Scientist: This site on a bacterial RimP N-terminal domain-containing protein mixes acidic helical surface with largely hydrophobic strand residues. How does a minibinder cover both, when charged groups resist losing their water?

The target is: MRINFKQKELIDELINTLIKKFPEVEFIDITESPEDSESLWINVTAPNDEDKEIELRAFASDKTTDILTDYGYHILVMPTRMRIPNCLLFGE

The starting binder is: SKEEKFYRYNRREIQALARSMSVEELKESYKILKEAEEYFEKKGDKFILAMIRINLKRAEKLLAKAQ

In silico complex, binder last:
Amino acid sequence: MRINFKQKELIDELINTLIKKFPEVEFIDITESPEDSESLWINVTAPNDEDKEIELRAFASDKTTDILTDYGYHILVMPTRMRIPNCLLFGE
Amino acid sequence: SKEEKFYRYNRREIQALARSMSVEELKESYKILKEAEEYFEKKGDKFILAMIRINLKRAEKLLAKAQ
């Protein structure tokens, strides 16, 4: 995975801004999109409240769209519910 | 289910708004998203509708930039 200095700077700023606005959100990692290796996913925990998750997704989409139009970098924020289906935990 | 098809399609539209997407492809995606919005307004699915509207706003911004 190749991340240049400017991408790193923009991603760090995005993560900091996002956590300030949504303090319950935690950064997990950065991965390449499984469908497009040029797209980067910023994986974060999802807010517990659905309305807050919607707000987070709207805020993140606006910021990543600006990064796309201003710099040409494909970045998505991917909120993940930290719930693991029961069948994955214990094979039921 | 029809909801699962619309949800999968909406996710693909996000990825299709990637860097190399043509203006024509963006316009087609916008049209499809508007149709999905109308459908899910009638269904009352708040979360899916919100996701469609986020993607509509992103598409509008990209179309404005491309023109």

Colleague: All structures and binding outcomes here are computed, not measured. Initially, binder helix 4 lies along the target's helical surface from E50 to T69, while helix 2 and the preceding loop meet the strands.

Scientist: What about I14V in helix 2, with I54F and R58K in helix 4?

Colleague: That mutant is predicted to bind far worse. In the baseline, binder I14 touches target L76, binder I54 sits against target R57 and A58, and binder R58 hydrogen-bonds to target T65. Phenylalanine may crowd its spot and lysine may miss the bond, but the mutant has no reliable placement to check.

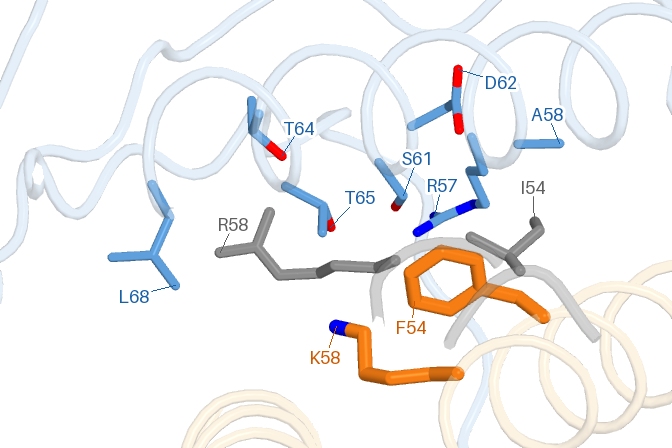
I54F and R58K near target R57, A58 and T65, with old side chains gray, new ones orange and target residues blue. Throughout, dashed lines are the polar contacts of just the one model drawn; only those that persist from model to model count as bonds in the text.

Scientist: And I14R with F47K, in helix 4?

Colleague: The modelled interface deteriorates. Arginine loses the contact with target L76. Where F47 covers target E50, E53 and I54, lysine reaches only E50. The binder also shifts, and its R19 loses a backbone hydrogen bond to target H74. Both substitutions put charge in place of hydrophobic packing, a plausible cost.

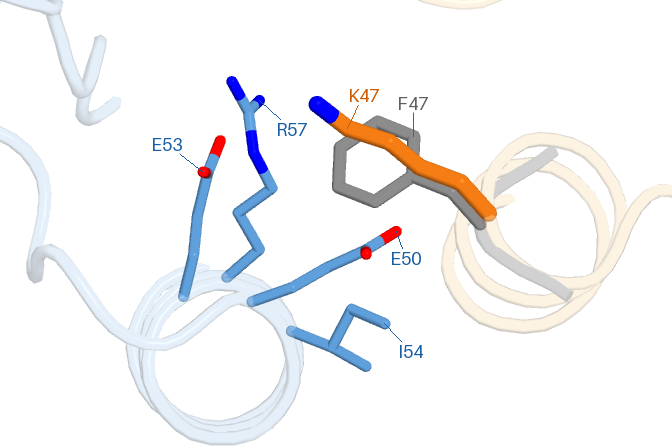
F47K beside target E50, E53, I54 and R57.

Scientist: Suppose helix 4 takes M51G, I54L and K61V?

Colleague: By the model, it is much less likely to bind, and no dependable pose emerges. Glycine removes the side chain lying on target I54 and R57 and may loosen the helix. Leucine reshapes the neighboring contact, and valine cannot make K61's salt bridges to target D62 and D66. Any could contribute.

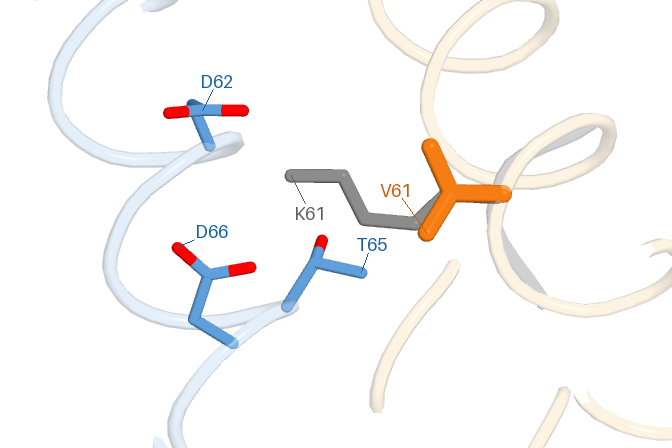
K61V overlaid on the baseline pose, near target D62, T65 and D66.

Scientist: How does R11E, in the loop, fare with K61Y?

Colleague: The pair is predicted to destabilize the complex severely, leaving its arrangement uncertain. Baseline R11 rests on target W41, and K61 pairs with target aspartates. Removing both positive charges and adding a negative one probably suits this acidic surface poorly.

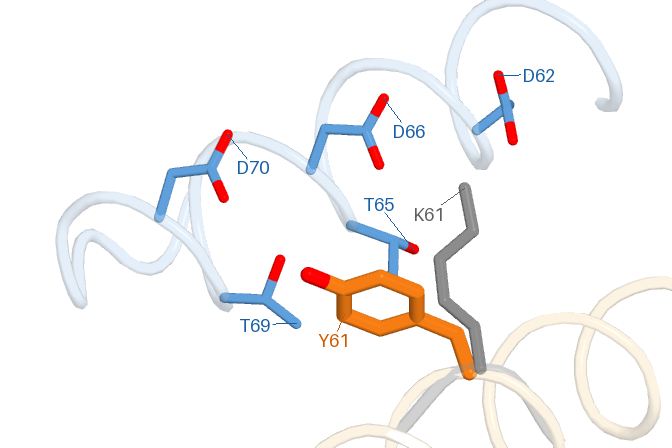
K61Y overlaid on the baseline pose, near target D62, T65 and D66.

Scientist: What does F47W do alone?

Colleague: It is predicted to bind better, and becomes the baseline. Tryptophan keeps the contacts with target E50, E53 and I54 and extends to R57. Its broader ring likely covers more of their hydrocarbon portions, outweighing the loss of binder R19's backbone hydrogen bond to target H74.

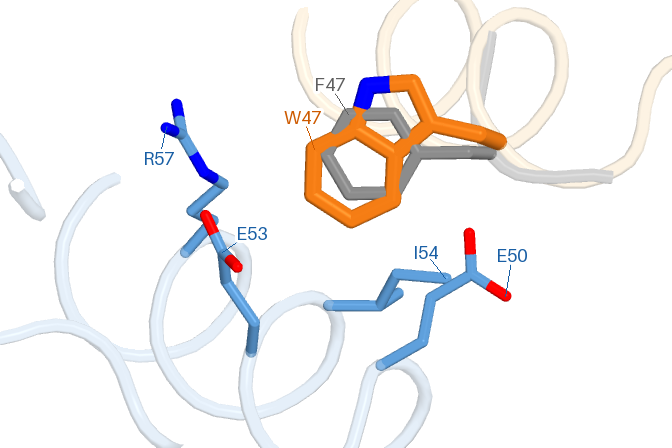
F47W beside target E50, E53, I54 and R57.

Scientist: From there, what about K46M, A50L and R58D in helix 4?

Colleague: The modelled interface deteriorates sharply, with no trustworthy pose. Methionine cannot keep K46's salt bridge to target D51. Leucine adds bulk where A50 meets target I54, and aspartate replaces the arginine on target T65, near the target's acids. Crowding and repulsion are both possible.

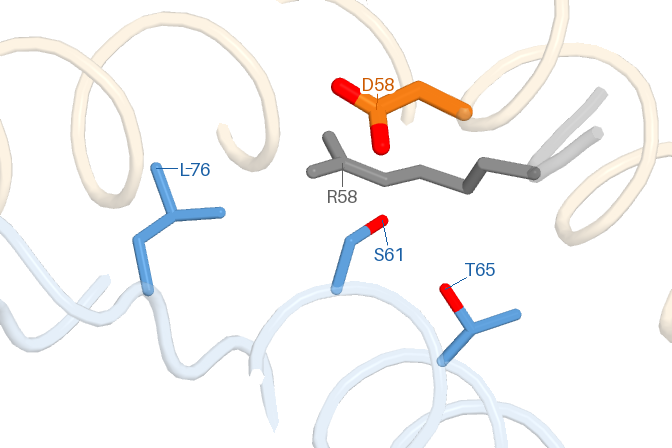
R58D overlaid on the baseline pose, near target S61, T65 and L76.

Scientist: And R12F in helix 2 with A64E in helix 4?

Colleague: Predicted binding is about the same, so neither is kept. Neither position holds a consistent target contact, before or after. Binder R11 gains a salt bridge to target E35 and binder I14 gains packing against target L76, without evident benefit.

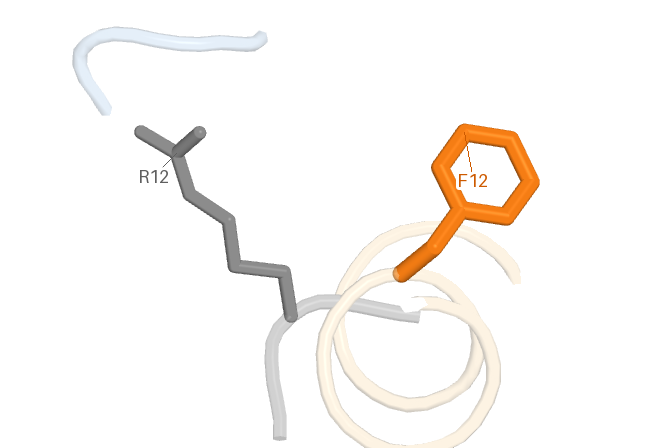
R12F with the old binder overlaid on the new pose and no target residue close enough to draw.

Scientist: What about R12F by itself?

Colleague: By the model, it is about as likely to bind as the baseline, which stays. The ring finds no stable partner. Binder L17 gains a backbone hydrogen bond to target H74 and contact with L76, while binder R19 comes off target D36.

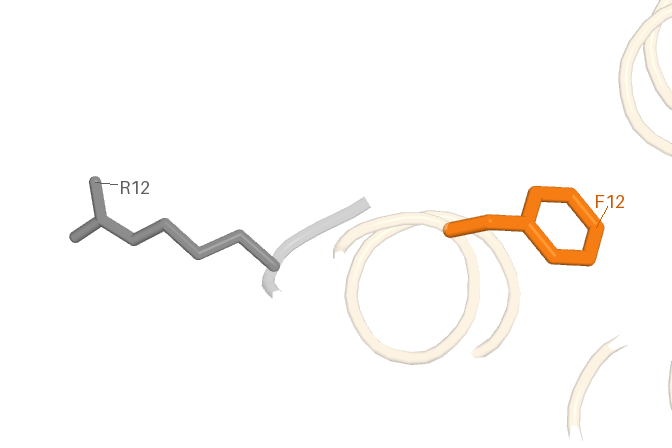
R12F alone, with the old binder overlaid on the new pose and no target residue within drawing range.

Scientist: And R11K together with R12F?

Colleague: The modelled interface is essentially as good as before, and the pair is not adopted. Lysine preserves the loop's positive charge, and neither position engages the target steadily in either design.

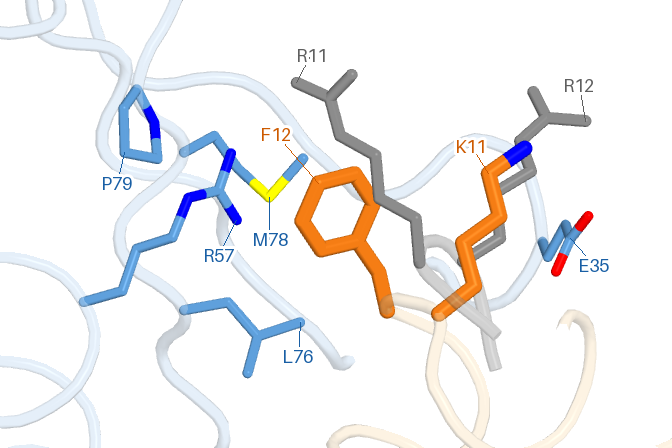
R11K and R12F with target E35, L76 and M78.

Scientist: Back in helix 4, what follows from A50L, M51I and K61L?

Colleague: That mutant is predicted to bind far worse and cannot be placed with confidence. It enlarges the alanine against target I54, puts a branched side chain where flexible methionine meets target R57, and removes the charge paired with target D62 and D66. Their separate costs are unknown.

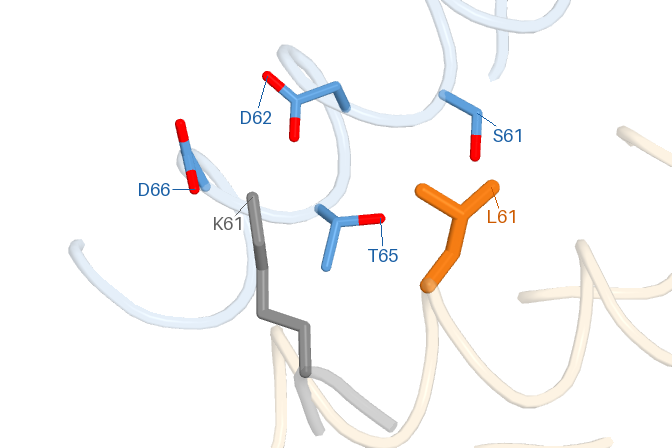
K61L overlaid on the baseline pose, near target D62, T65 and D66.

Scientist: What about R12Y and A18R in helix 2?

Colleague: Predicted binding hardly changes, and the baseline stands. Tyrosine makes no lasting contact. Binder R18 gains a backbone hydrogen bond to target H74 that alanine lacks, but such a bond may merely replace one with water.

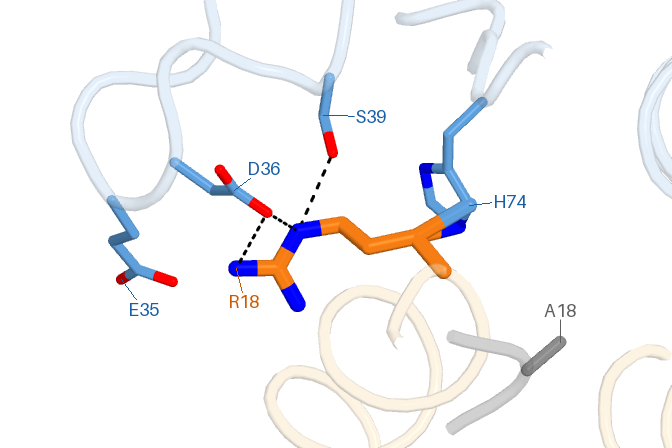
A18R near target D36 and H74, with the old binder overlaid on the new pose.

Scientist: Suppose W47F is combined with R58Q?

Colleague: The model makes that less likely to bind. The smaller ring loses target R57, and glutamine trades packing on target T65 for a hydrogen bond to S61. The binder shifts, its Q15 reaching target T64 and L76 as its L62 leaves T65. The result fits a preference for tryptophan, though R58Q may contribute.

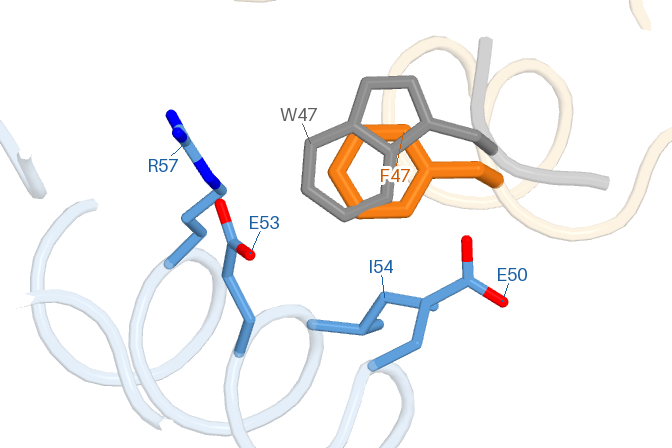
W47F beside target E50, E53, I54 and R57.

Scientist: And N10G in helix 1, with R12F and A18M?

Colleague: The modelled interface improves greatly, and all three enter the baseline. Unlike the arginine it replaces, F12 lies against target L76, V77 and M78, a hydrophobic stretch suited to an aromatic ring. Binder K57 gains a salt bridge to target D62, and binder R19 moves its packing from target D36 to L68 and H74. Neither G10 nor M18 touches the target steadily. Since R12F alone is neutral, one or both may help position the ring, perhaps through glycine's backbone freedom.

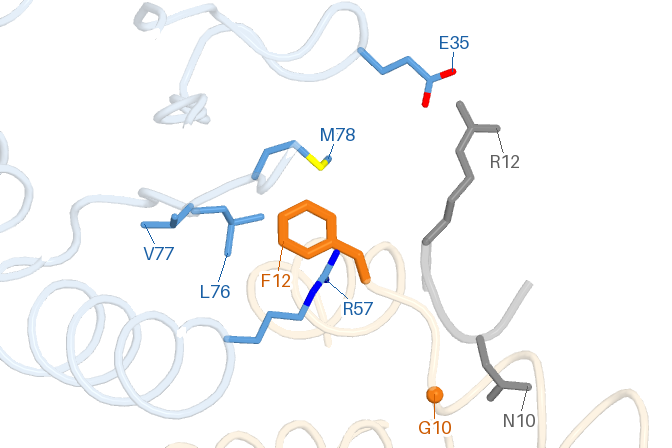
R12F and N10G with target L76, V77 and M78.

Scientist: What happens with F12V, plus K57M and R58Q in helix 4?

Colleague: They are predicted to destabilize the complex greatly. Valine retains only target M78, methionine loses the salt bridge to target D62, and glutamine just grazes target S61 and T65, without arginine's hydrogen bond to T65. Binder R19 also loses a salt bridge to target D36. Both parts of the interface appear to suffer.

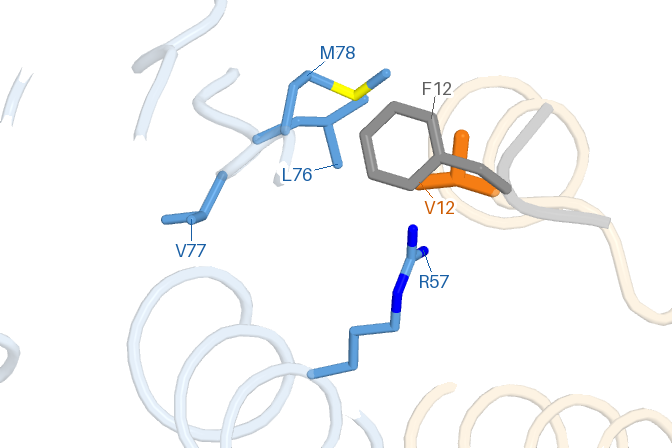
F12V beside target L76, V77 and M78.

Scientist: How about K46E with W47K?

Colleague: That mutant is predicted to bind worse. Glutamate forfeits the salt bridge to target D51. Lysine forms one with target E50 and still touches I54, but loses E53 and R57. The new charge pair apparently cannot repay the combined losses.

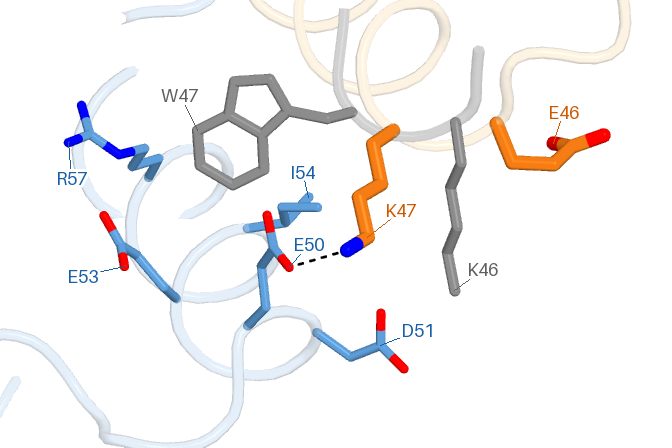
K46E and W47K near target E50, D51 and I54.

Scientist: And binder I54V with K61L?

Colleague: The modelled interface deteriorates. Valine preserves the contacts with target R57 and A58. Leucine still touches target T65 but cannot pair with D62 and D66, making the missing charge the likelier cause.

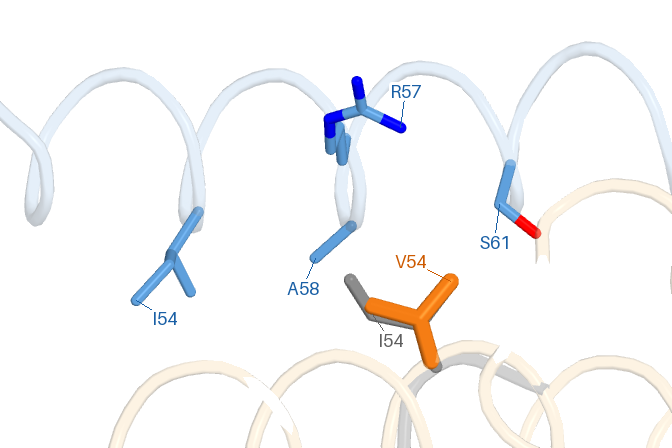
Binder I54V beside target I54, R57, A58 and S61.

Scientist: What if I54V accompanies F12W instead?

Colleague: Predicted binding stays about level, so the baseline is unchanged. Tryptophan keeps target L76 and M78 and exchanges V77 for W41, while binder Q15 gains target L76. Valine again holds its contacts. That points to K61L as the previous mutant's problem, unless tryptophan masks a cost here.

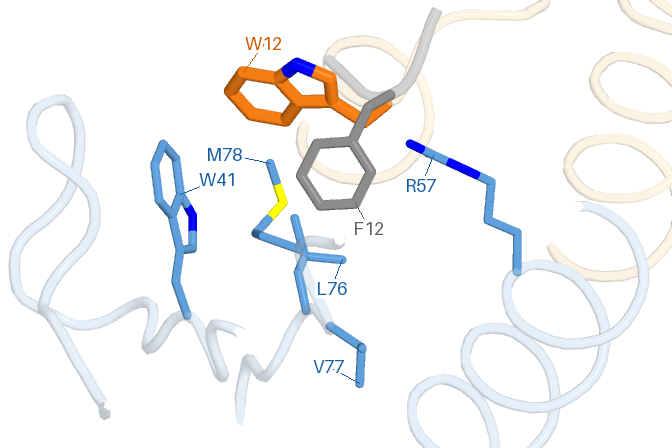
F12W beside target W41, L76, V77 and M78.

Scientist: What about R19T in helix 2 and I48N in helix 4?

Colleague: The pair is predicted to stabilize the complex, and both are kept. Threonine stays against target L68 and H74 but gives up the salt bridge to D36, and binder Q15 gains target L76. Position 48 has no consistent target contact either way. These contacts do not clearly explain the gain.

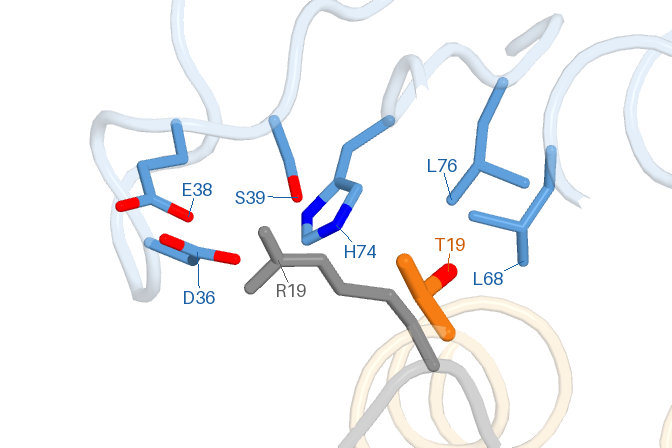
R19T near target D36, L68, H74 and L76.

Scientist: Which design comes out best overall?

Colleague: The one carrying N10G, R12F, A18M, R19T, F47W and I48N. It has a confidently modelled interface and is predicted to bind far better than the start.

Its sequence is: SKEEKFYRYGRFEIQALMTSMSVEELKESYKILKEAEEYFEKKGDKWNLAMIRINLKRAEKLLAKAQ

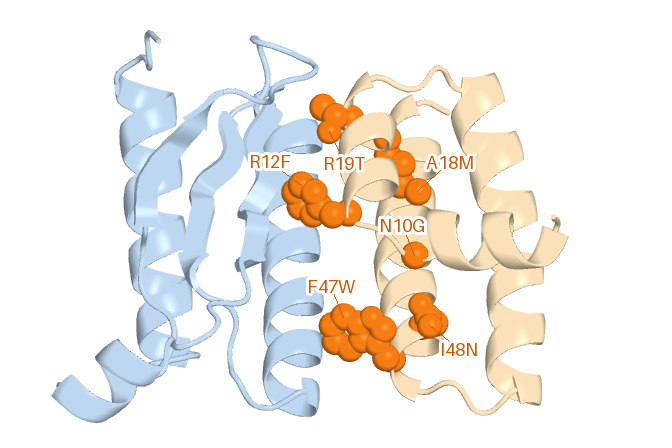
The final complex, with the target pale blue, the binder pale orange and side chains that differ from the start as orange spheres.

Scientist: So what does this target want from a binder?

Colleague: The predictions favor aromatic packing in two places: tryptophan at binder 47 against target E50, E53 and I54, and phenylalanine or perhaps tryptophan at binder 12 around target L76 and M78. That second ring engages only in designs that also carry G10 and M18. Nearby, threonine at binder 19, introduced with N48, suffices against target L68 and H74.

Along helix 4, they favor nonpolar A50, M51 and I54 against target I54, R57 and A58, with positive residues around them: K46 for target D51, K57 and K61 for target D62, K61 also for D66, and R58 for target T65. They argue against lysine at 47, added bulk at 50 or 54, and removing or reversing those positive charges, although each warning rests on mutants with several substitutions.